# A nanobody against an SH3b domain-containing protein

The starting design is a 113-residue nanobody that the modelling cannot place reliably on its target, an SH3b domain-containing protein from Alphaproteobacteria. Every structure and binding verdict here is computed, not measured.

Target: MQSLPLACLLATTVGIPFASAQQIVVPSNRTTEVETGCLVRGLDPNGDGFLALRSGPGTGYPQIGSLRNGDAAYIKAPPKERWLYVENGAINGRETTFRGWIYDAWCEFYP

Starting design: QVQLQESGGGLVQAGGSLRLSCAASGNPYDLPLMGWYRQAPGKEREFVAAITRNGGTAYADSVKGRFTISRDNAKNTVYLQMNSLKPEDTAVYYCASLFANYWGQGTQVTVSS

This is the structural model for those sequences.
Amino acid sequence: MQSLPLACLLATTVGIPFASAQQIVVPSNRTTEVETGCLVRGLDPNGDGFLALRSGPGTGYPQIGSLRNGDAAYIKAPPKERWLYVENGAINGRETTFRGWIYDAWCEFYP
Amino acid sequence: QVQLQESGGGLVQAGGSLRLSCAASGNPYDLPLMGWYRQAPGKEREFVAAITRNGGTAYADSVKGRFTISRDNAKNTVYLQMNSLKPEDTAVYYCASLFANYWGQGTQVTVSS
């Protein structure tokens, strides 16, 4: 198991069969021109209480972070099925740098 | 530039109610995401509730069912109705426009047992 933080783009330039690093999938239709976001809500306090931030669009991709009710993220591409690519947002009221993929079931979309 | 001003805080007995208001002034035309946060002494600021321009809401688990966030876009005002107050709700409450990074100065809520 490669535990190194290989979230950077360098891993994408090498053949994948031997790269075990966590690599964030960046969609080819990524854009910075639209300011649509996900306000996280509806997470069950008796469940996990968080929304997984994953390295790619699917439950088969590693979790690299988490969001909770009241956190928000900017959506930067059209959805892939029900997975949203996000870059940056607000965690506990603080503007925070991050990127990854979240499932849309707990999103209240804004504006 | 937007200024946010909270009001409605005060001292209340446990089980009581308060309504906080957050008035936006200056050029508040585009406030797509508004929220309430609170900070008790010696603790980090924590999320309470948020509301989108179109009225979608999110709540912290500790307040869900007791607190209600709402907004009146014609008055550029966001409200927090706080019912069934507990001593654990004692904090300074802040109104914020998170993506535009505007924060109010806070209003004290004290819930006595």

Residues are numbered sequentially along each chain, not by an antibody scheme. Each candidate is compared with the working design, the best so far.

## The three binding loops

Q: The binder's Phe99, in CDR3, has no established partner. Is F99Y predicted to enhance affinity, reduce it or leave it unchanged?

A: Reduce it. With the added hydroxyl the binder still finds no definite position, so contacts cannot explain the loss.

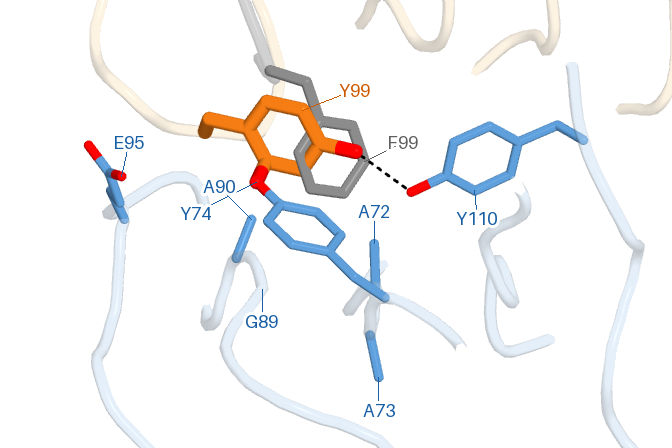
F99Y near the target's Ala72, Tyr74 and Tyr110, with the old side chain gray, the new one orange and target residues blue. Dashes in these pictures mark polar contacts in a single prediction; the description keeps to bonds found in a majority of the models.

Q: Leu33, in CDR1, also lacks a known partner. Would L33M be expected to bind more weakly or more strongly?

A: More weakly, most likely. The placement stays uncertain with the more flexible methionine, and no structural cause is evident.

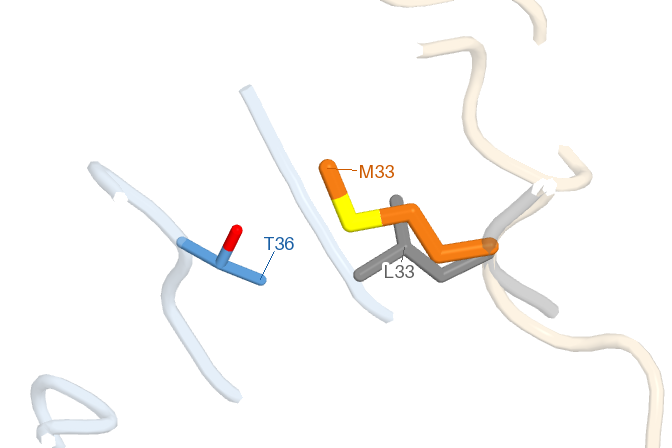
L33M near the target's Thr36, with the old binder laid onto the new pose.

Q: Tyr59, in CDR2, has no defined contact either. How does Y59D compare with the working design?

A: It probably outperforms it, and is carried forward. The binder now takes a definite position, although Asp59 only grazes the target's Asn69. So faint a contact hardly explains the gain, and exchanging a large ring for a small charged group may act indirectly.

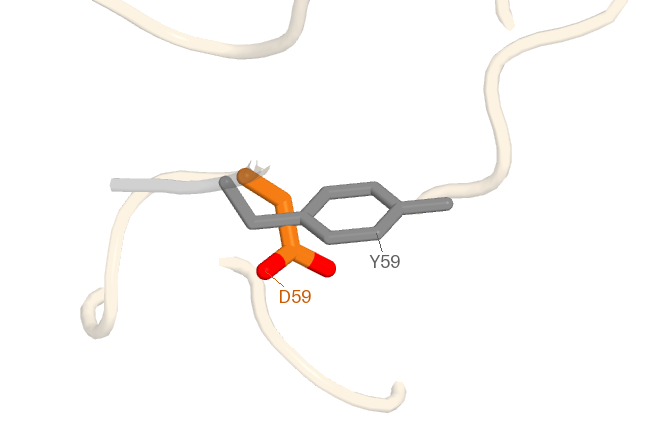
Y59D, with no target residue close enough to draw.

## The target's strands and C-terminal end

Q: The binder's Pro32, in CDR1, rests against the target's last residue, Pro111. How would you classify the predicted effect of P32I on affinity?

A: Strongly affinity-reducing. The model no longer settles on a binding position. In this sequence, the loop may depend on proline's restraint of the backbone.

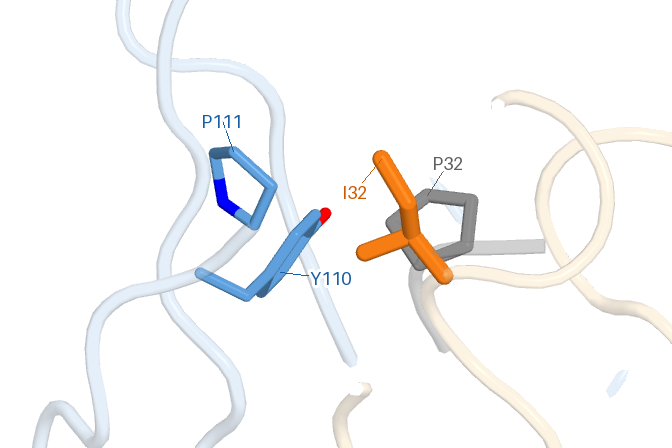
P32I near the target's Tyr110 and Pro111, with the variant laid onto the earlier design's pose.

Q: The binder's Phe99 now lies against the target's Ala72, Ala73, Tyr74, Gly89 and Tyr110. Would F99W weaken or strengthen predicted binding?

A: Weaken it, most likely. The placement becomes unreliable, perhaps because tryptophan's double ring is too large for this largely nonpolar patch.

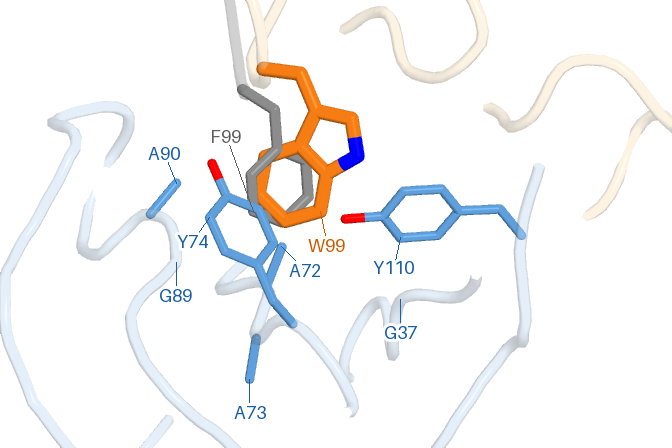
F99W among the target's Ala72, Ala73, Tyr74, Gly89 and Tyr110.

Q: Gly56, in CDR2, just brushes the target's Glu108. How does G56S fare against the working design?

A: It probably falls far short, and its position is uncertain. Serine could in principle hydrogen-bond to glutamate, but the loop may need a backbone shape that only glycine adopts easily.

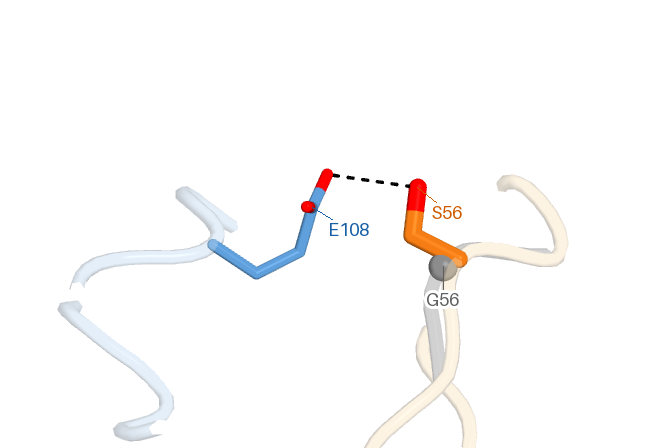
G56S beside the target's Glu108.

Q: Asn54, in CDR2, hydrogen-bonds to the backbone of the target's Pro111. Is N54I predicted to be affinity-enhancing, affinity-reducing or neutral?

A: Affinity-reducing. No dependable arrangement emerges. Isoleucine's side chain cannot donate a hydrogen bond, which plausibly matters beside the polar end of a chain.

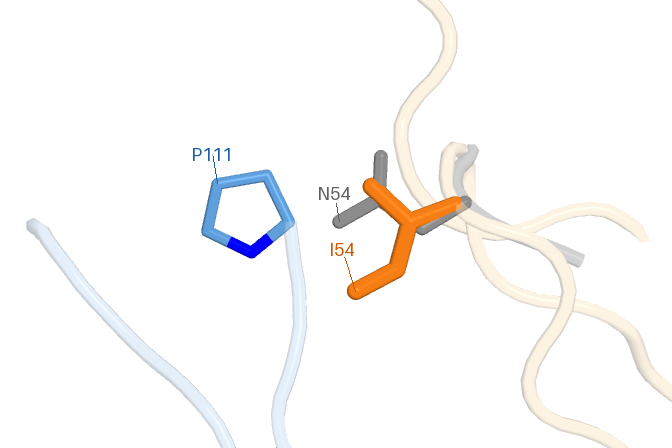
N54I beside the target's Pro111.

Q: Ala58, in CDR2, sits against the target's Leu39 and Arg41. Would A58L be expected to bind more weakly or more strongly?

A: Much more weakly, most likely. The complex loses its defined arrangement, suggesting that there is room for a methyl group but not for leucine.

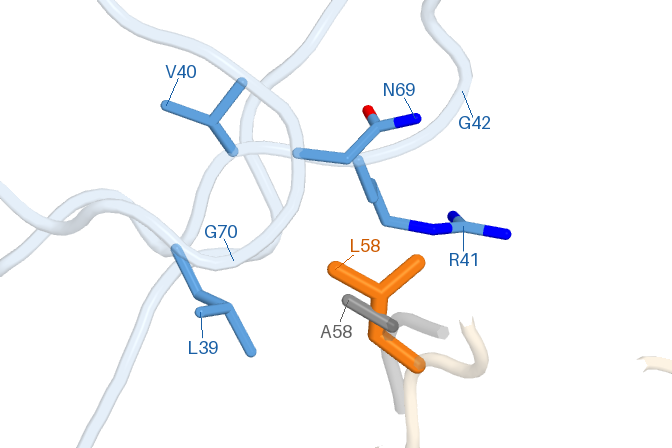
A58L near the target's Leu39, Val40 and Arg41.

## CDR3 and the CDR2 face

Q: Ala100, in CDR3, makes no lasting contact with the target. How does A100G compare with the working design?

A: It probably does better, and is kept. Gly100 makes no lasting contact either, and the binder's Arg53 stops leaning on the target's Pro111. The contacts do not explain the gain, though a more pliable CDR3 might.

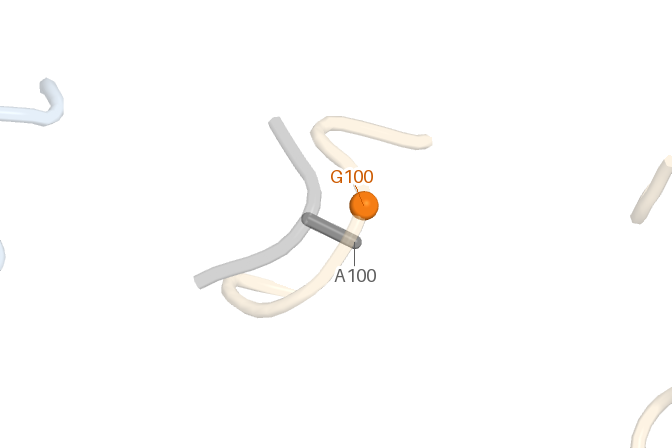
A100G, with no target residue near enough to draw.

Q: With Gly100 in place, the binder's Gly56 still skims the target's Glu108. How would you classify the predicted effect of G56S on affinity now?

A: Strongly affinity-reducing. The placement again becomes uncertain. The same result in two backgrounds supports a local need for glycine.

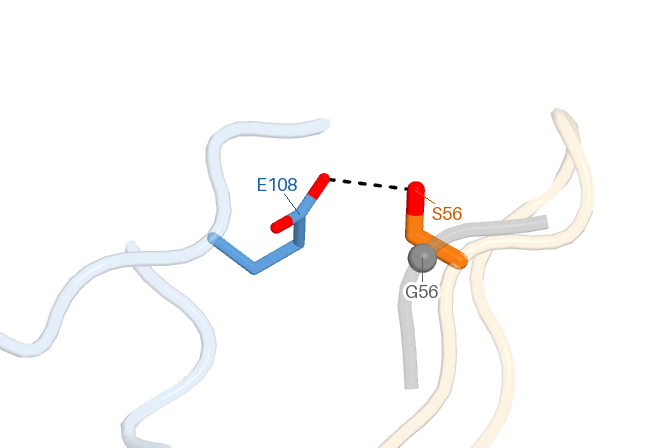
G56S next to the target's Glu108.

Q: Ala50, in CDR2, presses on the target's Leu39. Would A50G make predicted binding weaker or stronger?

A: Weaker, most likely. Gly50 hardly reaches Leu39, so the missing methyl group probably supplied useful hydrophobic contact.

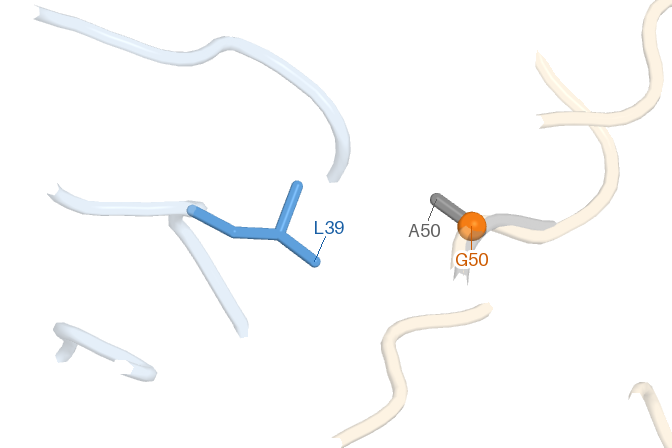
A50G beside the target's Leu39.

Q: The binder's Asn54 now only grazes the target's Pro111. How does N54R measure up to the working design?

A: It probably surpasses it, and is carried forward. Arg54 lies against Pro111. Arginine offers greater reach and, unlike isoleucine, keeps hydrogen-bond donors, which may suit the end of the target's chain.

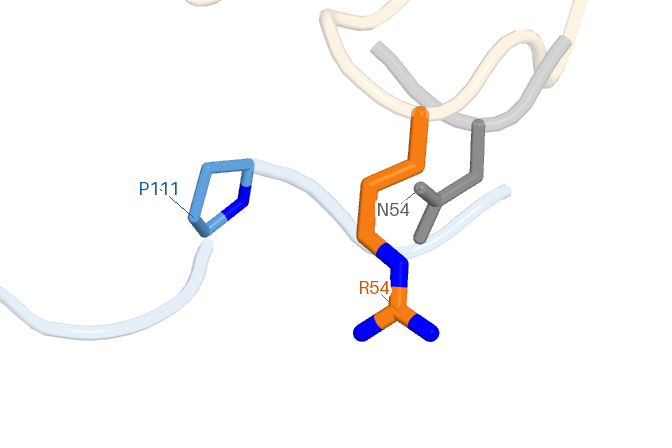
N54R next to the target's Pro111.

Q: The binder's Gly56 brushes the target's Glu108, Ala58 meets Leu39 and Arg41, and Phe99 meets Tyr74. Are G56S, A58V and F99Y together predicted to enhance affinity, reduce it or be neutral?

A: Reduce it greatly. The binder has no reliable placement. G56S alone was very damaging and could suffice, so this candidate says little about the other two mutations.

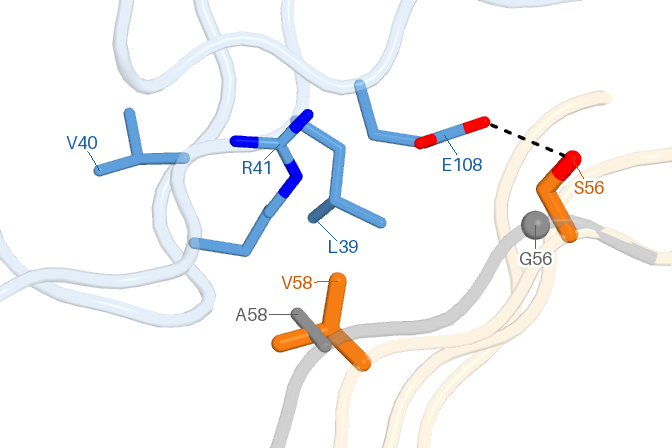
A58V and G56S near the target's Leu39, Val40, Arg41 and Glu108.

## Around the target's Leu39 and Tyr110

Q: The binder's Pro32 touches the target's Pro111, and Leu33 touches Leu39 and Tyr110. Asn101, in CDR3, lies against the target's Glu95 and hydrogen-bonds to its backbone. Would P32I, L33V and N101K together be expected to bind more weakly or more strongly?

A: More strongly, most likely, and all three are kept. Ile32 covers both Tyr110 and Pro111, Val33 retains only Tyr110, and Lys101 has no lasting partner. The binder's Phe99 now reaches Leu39.

The framework contacts shift too. The binder's Phe47 gains a backbone hydrogen bond to the target's Asn92, and Asp61 gains a hydrogen bond to Asn69. The binder's Tyr37 loses its contact with Asn92 and its bond to the Gly93 backbone, while Arg45 loses a bond to the Asn92 backbone.

No single mutation can take the credit. P32I alone did badly in an earlier background, so its effect apparently depends on context. Perhaps the smaller Val33 makes room for it.

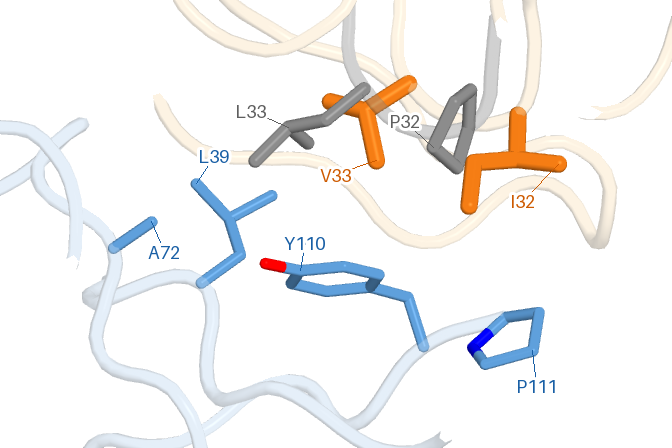
L33V and P32I near the target's Leu39, Ala72, Tyr110 and Pro111.

Q: Thr52, in CDR2, rests on the target's Tyr110. How does T52M compare with the working design?

A: It probably does far worse. The model cannot position this candidate with confidence, and the long methionine may crowd a spot where compact threonine fits.

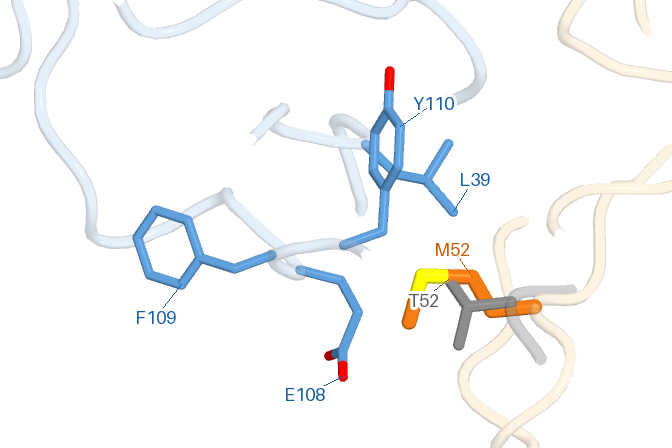
T52M near the target's Leu39, Glu108, Phe109 and Tyr110.

Q: The binder's Ala58 still contacts the target's Leu39 and Arg41. How would you classify the predicted effect of A58E on affinity?

A: Strongly affinity-reducing. A salt bridge to Arg41 is conceivable, but no settled complex appears. Since leucine also fared badly, size is the likelier shared problem.

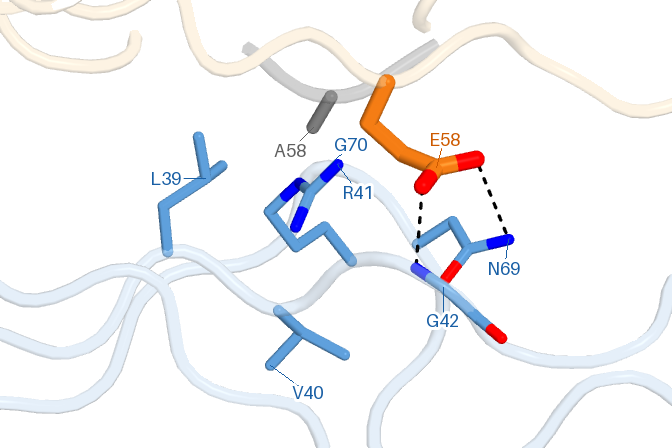
A58E near the target's Leu39, Val40 and Arg41.

Q: The binder's Phe99 spans the target's Leu39, Ala72, Ala90 and Tyr110. Would F99L weaken or strengthen predicted binding?

A: Weaken it, most likely. Leu99 keeps the two alanines but loses Leu39 and Tyr110. Leucine seems too small to bridge the patch, while tyrosine and tryptophan offered no advantage earlier.

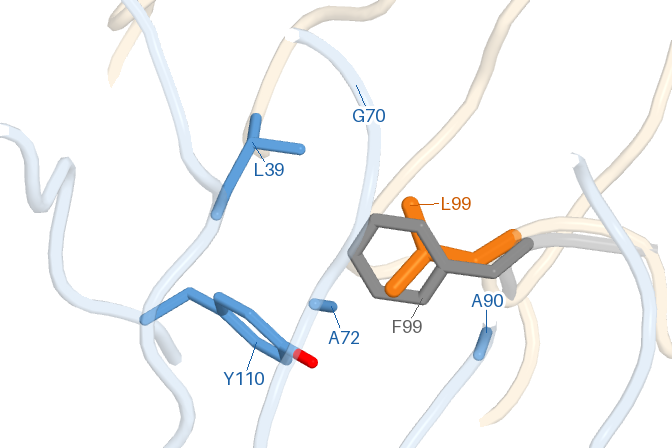
F99L among the target's Leu39, Ala72, Ala90 and Tyr110.

Q: The binder's Ala50 remains against the target's Leu39. How does A50L fare against the working design?

A: It probably falls far behind, with no trustworthy placement. Taken with the glycine result, this suggests a gap about the size of one methyl group.

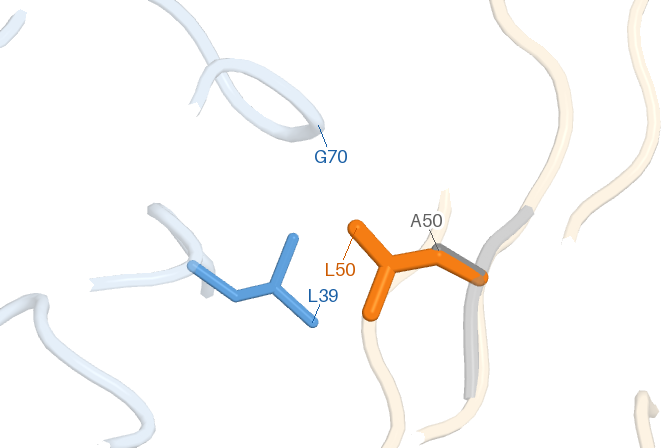
A50L near the target's Leu39 and Gly70, with the variant laid onto the earlier design's pose.

## What the target wants

The best design carries P32I, L33V, N54R, Y59D, A100G and N101K. It is predicted to bind far better than the start, through a confidently modelled interface.

Final design: QVQLQESGGGLVQAGGSLRLSCAASGNPYDLIVMGWYRQAPGKEREFVAAITRRGGTADADSVKGRFTISRDNAKNTVYLQMNSLKPEDTAVYYCASLFGKYWGQGTQVTVSS

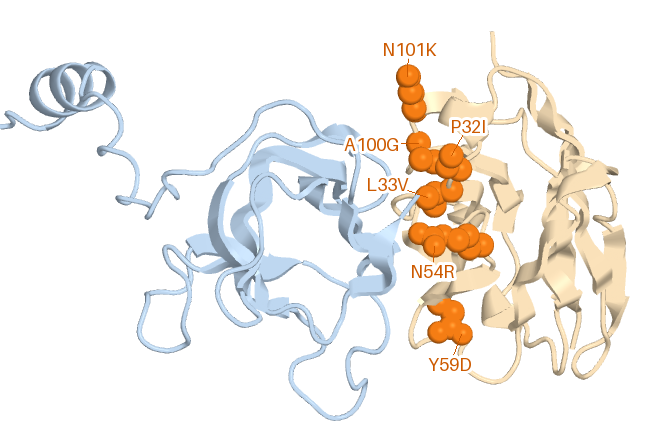
The final complex, with the target pale blue, the binder pale orange and side chains that differ from the start as orange spheres.

The predictions favor closely fitted nonpolar cover for the target's Leu39 and Tyr110. The binder's Phe99 bridges these two along with Ala72 and Ala90. Ala50 and Ala58 sit on Leu39, while Ile32, Val33 and Thr52 meet Tyr110. Ile32 and Val33 are supported only as a set with Lys101.

At the edges, the models favor a long polar side chain at binder position 54, where arginine hydrogen-bonds to the target's Pro111 backbone in the final complex. The binder's framework, never mutated here, adds contacts. Arg45 and Phe47 make backbone hydrogen bonds to the target's Asn92, Tyr37 and Trp103 rest on Gly93, and Asp61 bonds to Asn69. Asp59 and Gly100 are also favored, for reasons the contacts leave open.

The predictions argue against larger side chains at binder positions 50, 52 and 58, glycine at 50, isoleucine at 54, serine in place of Gly56, and any of the tested replacements for Phe99.